Shaping an antibody against penicillinase repressor

A phenylalanine in a loop of the Flavobacterium penicillinase repressor is the landmark of this binding site, met by both chains of the starting antibody Fv. All structures and binding effects described here are computed predictions, not experimental findings.

Target sequence: MKPIKTKVTPDQIMALEKLMEQLVDFKPTAISNKVVKSVLEDVADKIHVRYRKIIKSADLFNAKKTIGLELKYHEAASMHTFIQMSLPNIPKEEKAYNDLFKLSNDLHQKLI

Starting antibody: VH: EVQLVESGGGLIQPGGSLRLSCAASGLKYNWSYMSWVRQAPGKGLEWVSVINAYGNSAYADSVKGRFTISRDNSKNTLYLQMNSLRAEDTAVYYCARGDTSLNSWGQGTLVTVSS VL: DIQMTQSPSSLSASVGDRVTITCQASQDIDNLLNWYQQKPGKAPKLLIYDASSLYTGVPSRFSGSGSGTDFTFTISSLQPEDIATYYCQQSLIAPYTFGQGTRLEIK

Computed backbone of the complex, before any changes:
């Protein structure tokens, strides 16, 4: 499978870092969801690297900045699944809802 | 509609500290970047600081290390902690809302730093 | 830091005149420029964002143009209520610096 390449905003990296922190509290029972958790534990390191770079950068407040994110197909699929599972628990008026919703749509389009 | 009301201004001696508050009301406050902008008497606007929805912040060089912007989303309130105040910090301080443009502004609160 | 330079610093014009104010950025800011109006004793109000987009409720006599480093703000037919100081501001990257302002008076 070809890698999934996407570009994310600094705010989307902030939202993803927060989401990856929630993996510790994700306690799946179905095998498919256990696979999602196992995959995303590795993806969390990729997100954390981007997070550490951008929070020290003036580009955090650069309106034109995007950050490249390259994921294997199963990593992107697991990320999409976990975002979809998480969105109902985020109030729609919060910035993180919109940031994750837009990313989820981009991942979905690239997975199909 | 977003409404912003600043408070906490006053007279303070050089080297002193003061905390400004900006009470926000209205829809979608937690979507907003929030900023402090100041205006010395008879002078132009000077951008001071911004905080995003995730708590990250940036500062003008003139205040970096002395001022701290913060927000409490449960109270819909923006703060500016000002330490080591100098005479040149004398200004009306506005809070303002917006990520690419400041589309909502408070009425301002006056800070005077004088002996 | 990106410096914003406005011209002129002040001007006087008659009601009905076309008024033009310019703003120059020290580096390329694309179209990420805002214009604000401030009347004495009042908070600023946003008029124009993204160089040329008119903010909601702003009269159509106000307009903006430009990209890169050179920007223009225009009042097509000056009205008495347009007495104010006008500021440009870049919104590309923090610090989001303002121009020094242009004071507009009616003759």
């Amino acid at each position: 499978m070809k890698p999934i390449k996407t570009k994310v905003t600094p705010d989307q990296i902030m939202a993803l870092e927060k989401l990856m922190e929630q993996l510790v509290d994700f306690k799946p029972t179905a095998i498919s969801n256990k696979v999602v958790k196992s995959v995303l534990e590795d993806v969390a390191d990729k997100i954390h690297v981007r997070y550490r770079k951008i929070i020290k950068s003036a580009d955090l407040f650069n309106a034109k900045k995007t950050i490249g994110l390259e994921l294997k197909y199963h990593e992107a699929a697991s990320m999409h699944t976990f975002i979809q599972m998480s969105l109902p628990n985020i109030p729609k008026e919060e910035k993180a809802y919109n940031d994750l919703f837009k990313l989820s749509n981009d991942l979905h389009q690239k997975l199909i | 509609e977003v409404q912003l009301v600043e408070s906490g201004g006053g007279l303070i001696q050089p080297g002193g500290s003061l905390r400004l508050s900006c009470a926000a009301s209205g829809l979608k406050y937690n979507w907003s970047y929030m900023s402090w902008v100041r205006q010395a008497p008879g002078k132009g606007l000077e951008w001071v600081s911004v905080i995003n929805a995730y708590g990250n912040s940036a500062y003008a060089d003139s205040v970096k290390g002395r001022f701290t912007i913060s927000r409490d989303n449960s109270k819909n309130t923006l703060y500016l902690q000002m330490n080591s105040l100098r005479a040149e910090d004398t200004a009306v301080y506005y809070c303002a809302r917006g990520d690419t443009s400041l589309n909502s502004w408070g009425q301002g609160t006056l800070v005077t730093v004088s002996s | 830091d990106i410096q914003m330079t406005q011209s002129p610093s002040s001007l006087s014009a008659s009601v009905g005149d076309r008024v033009t104010i310019t703003c120059q950025a020290s580096q390329d800011i694309d179209n990420l420029l805002n214009w604000y109006q401030q009347k004495p004793g009042k908070a600023p109000k946003l008029l124009i964002y993204d160089a040329s987009s008119l903010y909601t409720g702003v009269p159509s006599r106000f307009s903006g143009s430009g990209s890169g480093t050179d920007f223009t703000f225009t009042i097509s037919s000056l009205q008495p209520e347009d007495i104010a100081t006008y500021y440009c501001q870049q919104s590309l990257i923090a610090p989001y610096t303002f121009g020094q302002g242009t004071r507009l008076e009616i003759k």

Antibody residues carry H: for the heavy chain or L: for the light, and target residues have no prefix. Numbering runs sequentially along each chain rather than following an antibody scheme.

That phenylalanine, F61, lies against H:Y33, H:V50, H:N52, H:N56, H:A58 and L:A94. In CDR-L3, L:L92 and L:A94 make backbone-to-backbone hydrogen bonds with A63 and F61, respectively. On the target's helices, H:Y33 hydrogen-bonds to D11, and H:Y54 rests against D11, M14, A15 and A96. Each variant is built on the best design so far.

1. With H:V50F and H:S57M, the predicted interface is likely worse than that of the starting design. In CDR-H2, H:F50 meets F61 as the valine does, while H:M57 only grazes it. The pose shifts and both H:Y33 and H:N52 lose F61, suggesting that the larger ring crowds its neighbours. Neither change is kept.

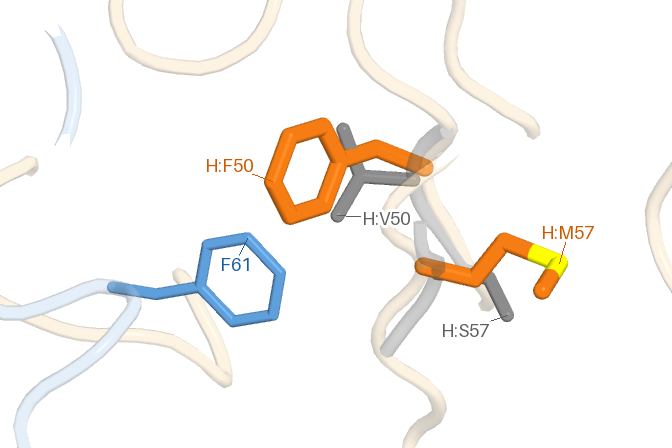
H:V50F and H:S57M beside F61, with the old binder laid onto the new pose, old side chains in gray, new ones in orange and target residues in blue. Dashes in these pictures mark polar contacts in a single prediction; the text follows the consensus of the predictions, so the two can differ.

2. The binder bearing H:N56Y and H:A58V is predicted to hold the target less well than the starting design. H:Y56 trades F61 for M14, I55 and a hydrogen bond to Y51, keeping L60, while H:V58 stays against F61. These contacts do not explain the loss, though valine may fit less comfortably than alanine. Both changes are dropped.

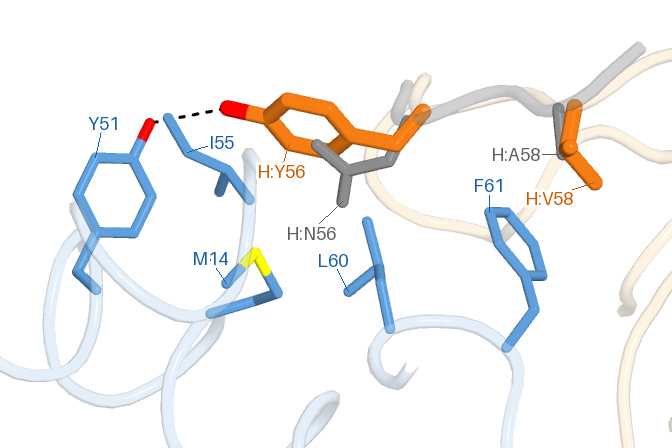
H:N56Y and H:A58V with M14, Y51, I55, L60 and F61.

3. If the binder acquires H:N52V, L:S91F and L:A94Y, the complex is expected to be far less stable. Originally H:N52 and L:A94 lie against F61, and L:S91 brushes A63. The variant has no reliable modelled placement, so crowding by two new rings in CDR-L3 is only a possible cause. The starting design stays.

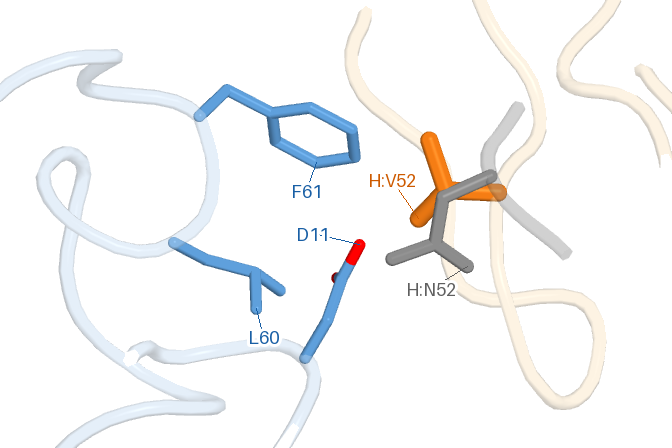
H:N52V near D11, L60 and F61, with the variant laid onto the earlier pose.

4. For H:N52D with H:Y54F, the computed interface is likely far worse than the starting one. H:D52 leaves F61 for M14. H:F54, lacking the hydroxyl, loses the hydrogen bond to the target's D99 and lies against M14, E17, K18 and Y51. The pose shifts, perhaps partly because the new carboxylate is unwelcome near acidic D11. The pair is discarded.

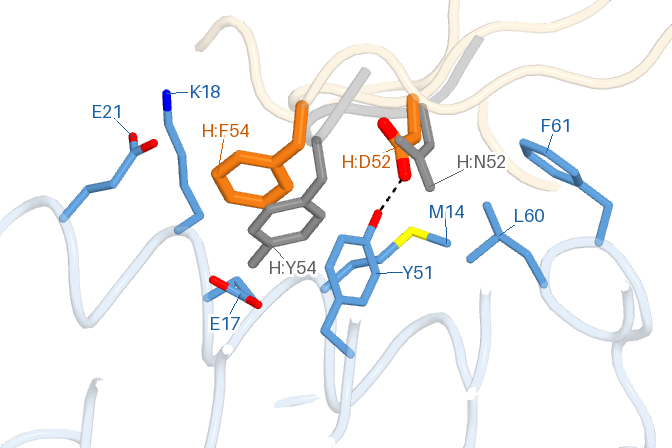
H:Y54F and H:N52D with M14, E17, K18, Y51 and F61, the old binder laid onto the new pose.

5. Carrying H:Y33N and H:V50W, the binder is predicted to stick far more weakly than the starting design, which remains in place. One change removes the CDR-H1 ring that spans D11 and F61, and the other puts a very large side chain beside F61. Either could be costly, but the modelled arrangement is too uncertain to show how.

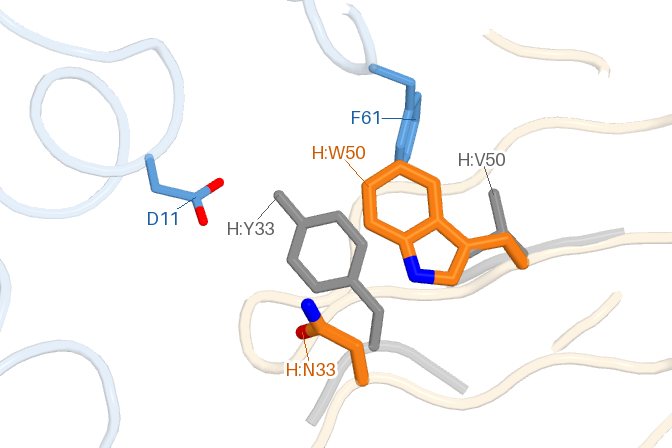
H:Y33N and H:V50W beside D11 and F61, overlaid on the earlier pose.

6. Given L:L32R and L:Y96L, the complex is predicted to be less stable. The CDR-L1 leucine lies against K64, whereas arginine only skims A63, possibly repelled by the lysine's positive charge. In CDR-L3, leucine cannot replace the tyrosine's hydrogen bond to the F61 backbone. Neither change goes forward.

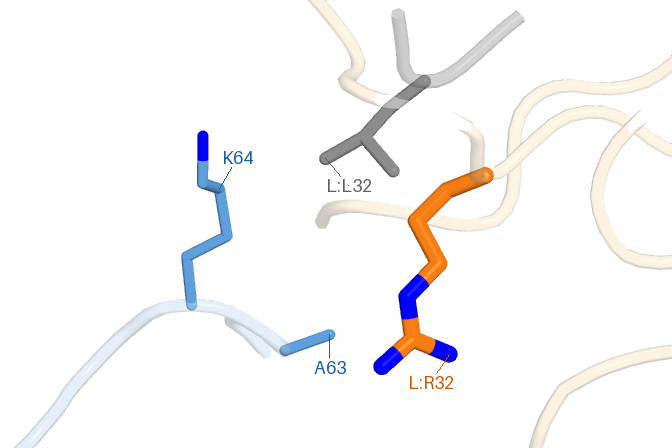
L:L32R beside A63 and K64.

7. With H:Y29F, H:N56F and L:L32Y, the predicted interface is likely better than the starting one, making this the best design so far. Where asparagine meets L60 and F61, H:F56 reaches M14, Y51, I55 and L60, a hydrophobic patch that suits a nonpolar ring. L:Y32 exchanges K64 for A63, and H:F29, like its predecessor, makes no lasting contact. The pose shifts, bringing H:N30 and H:W31 onto K18 while H:Y54 loses its bond to D99. The ring at H:56 is a plausible contributor, but no change is isolated, and tyrosine reaches the same patch in the unsuccessful variant 2.

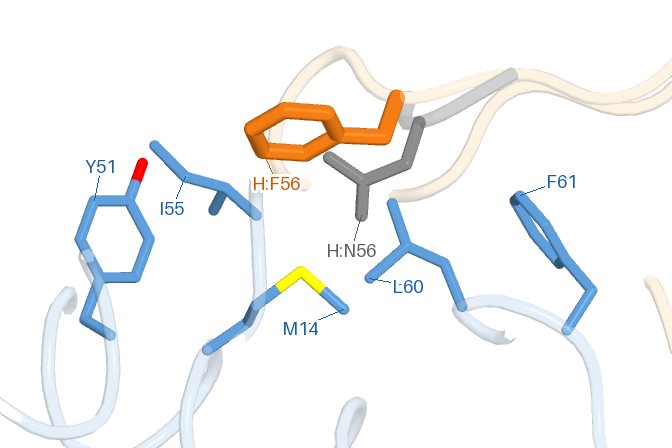
H:N56F with M14, Y51, I55, L60 and F61.

8. The binder bearing H:W31E and L:L92G is expected to grip far less well than the best design so far, and is set aside. The CDR-H1 tryptophan covers K18, L19, I90 and A96, a largely nonpolar surface ill suited to glutamate. Glycine removes the side chain against K64 and may loosen the backbone that bonds to A63. Without a dependable pose, both explanations remain inferences.

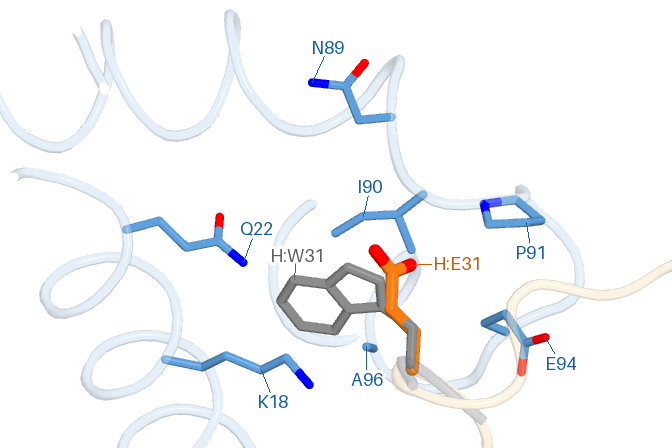
H:W31E near K18, I90, E94 and A96, overlaid on the earlier pose.

9. Should the binder take on H:N52I and H:S57I, the complex is predicted to be far less stable. Beforehand, H:N52 sits against F61, which H:S57 hardly reaches. A branched, nonpolar side chain may fit poorly at H:52, although the variant's own contacts cannot be assigned with confidence. Both changes are dropped.

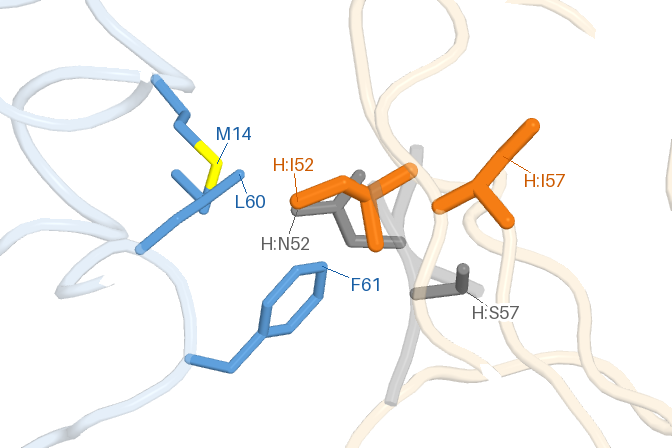
H:N52I and H:S57I with M14, L60 and F61.

10. For H:S57I with L:D30Q, the computed interface is likely about equal to that of the best design so far, which is retained. H:I57 remains at the fringe of F61, and glutamine gives up the CDR-L1 salt bridge to K64. New contacts of H:F56 with F61 and H:R97 with E93 may compensate. Since H:S57I is tolerated here, H:N52I is the likelier cause of the previous loss.

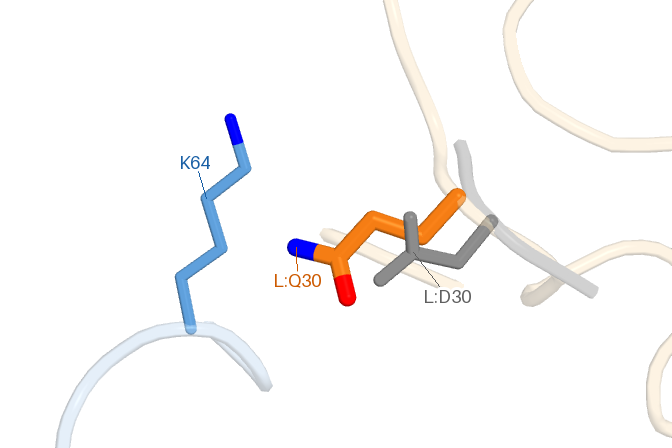
L:D30Q beside K64.

11. With H:N52K, H:Y54P and L:Y96R, the binder is predicted to stick less well than the best design so far. H:K52 adds a salt bridge to D11 and a hydrogen bond to the L60 backbone, and L:R96 bonds to the F61 backbone. Proline, however, abandons the tyrosine's contacts with M14, A15 and K18. Uncovering this helix may outweigh the polar gains, and none of the changes is kept.

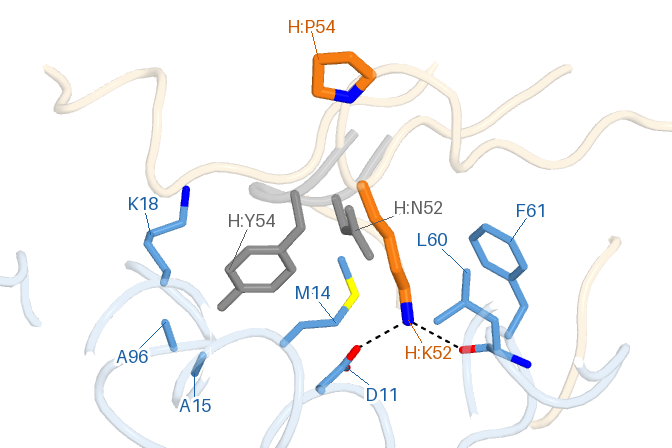
H:N52K and H:Y54P with D11, M14, A15, K18, L60 and F61.

12. Assuming the binder acquires H:Y54W, L:L92F and L:I93L, the modelled complex is far less stable. H:W54 still meets M14, A15 and K18, L:F92 keeps K64 and the backbone bond while adding packing against A63, and L:L93 stays on N62. The contacts leave the large loss unexplained, though the bulkier rings might strain the fit. The variant is discarded.

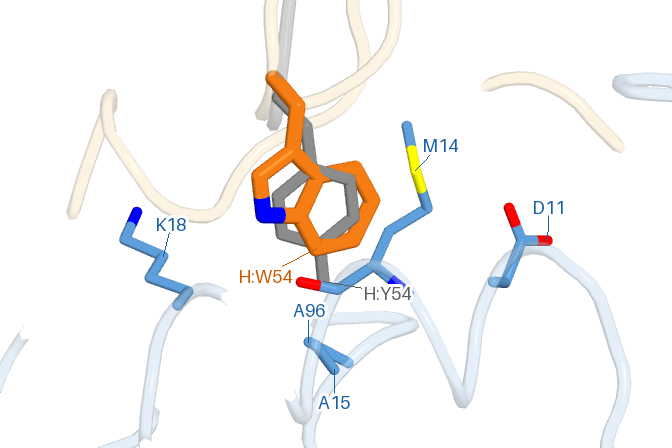
H:Y54W with D11, M14, A15, K18 and A96.

13. With H:S32Y, H:Y54F and L:L92I, the predicted interface is likely far worse than that of the best design so far, which stands. The small H:S32 hydrogen-bonds to E94, where tyrosine may not fit, and isoleucine branches close to the backbone that pairs with A63. No trustworthy pose emerges, and these effects cannot be separated from the loss of the hydroxyl at H:54.

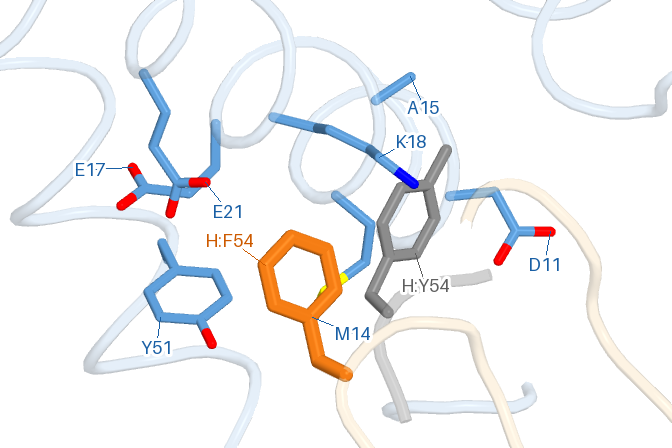
H:Y54F with M14, A15, E17, K18, E21 and Y51.

14. The binder bearing H:K28T and L:S91G is predicted to hold the target better than the best design so far, and replaces it. In CDR-H1, threonine rests on P91 just as lysine does, and glycine in CDR-L3 still only brushes A63. Elsewhere, H:W31 gains A15 and H:R97 gains E93. The local contacts offer no explanation, but smaller side chains may let the loops settle.

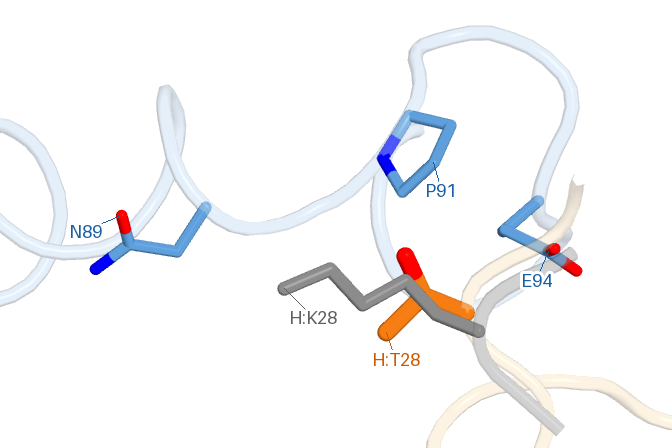
H:K28T with N89, P91 and E94.

15. If the binder acquires H:A53Y and H:Y54F, the complex is expected to be more stable, and both changes are kept. Alanine scarcely reaches K18, whereas H:Y53 lies against M14 and K18 and hydrogen-bonds to the backbone of M14 and A15. H:F54 leaves A15 and adds E17, E21 and Y51. H:Y33 regains F61 as H:N52 loses it. Because H:Y54F also appears in two much poorer variants, its value here may depend on the neighbouring tyrosine.

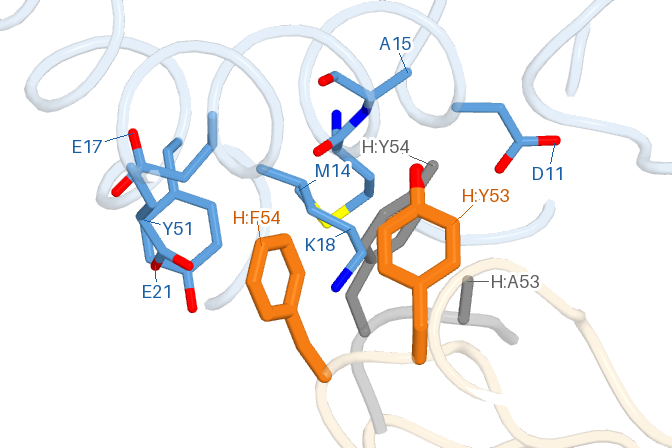
H:Y54F and H:A53Y with M14, A15, E17, K18, E21 and Y51.

Variant 15 is the best design overall, with a confidently modelled interface and far better predicted binding than the start. It carries H:K28T, H:Y29F, H:A53Y, H:Y54F, H:N56F, L:L32Y and L:S91G.

Final antibody: VH: EVQLVESGGGLIQPGGSLRLSCAASGLTFNWSYMSWVRQAPGKGLEWVSVINYFGFSAYADSVKGRFTISRDNSKNTLYLQMNSLRAEDTAVYYCARGDTSLNSWGQGTLVTVSS VL: DIQMTQSPSSLSASVGDRVTITCQASQDIDNYLNWYQQKPGKAPKLLIYDASSLYTGVPSRFSGSGSGTDFTFTISSLQPEDIATYYCQQGLIAPYTFGQGTRLEIK

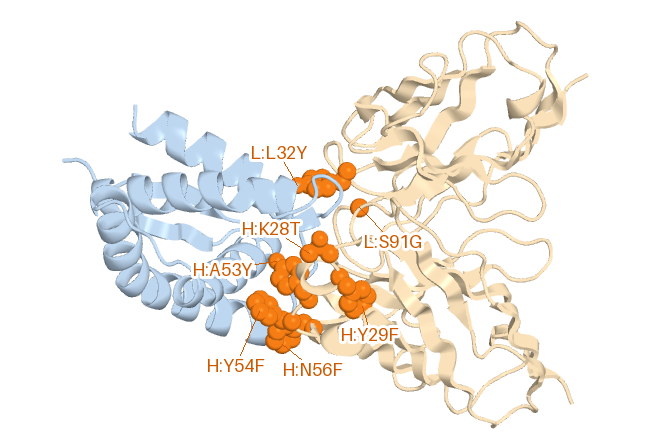
The whole final complex, with the target pale blue, the binder pale orange and side chains that differ from the start as orange spheres.

The predictions favor aromatic cover for the target's helices: tryptophan at H:31 against K18, I90 and A96, tyrosine at H:53 paired with phenylalanine at H:54 over M14 and K18, and phenylalanine at H:56 against Y51, I55 and L60. Around F61 they favor compact residues, namely H:V50, H:N52, H:A58 and L:A94, with the backbone hydrogen bonds of L:L92 and L:A94 intact. The favored design also has polar partners for the target's acids, H:Y33 for D11 and both H:S32 and H:R97 for E94.

The predictions weigh against adding bulk around F61, replacing H:N52 or L:L92, and removing the rings at H:31, H:33 or H:54, though each warning rests on changes made in combination. Extra contacts alone do not assure better predicted binding. The favored binder leaves room for the target's phenylalanine and spreads its own rings across the neighbouring helices.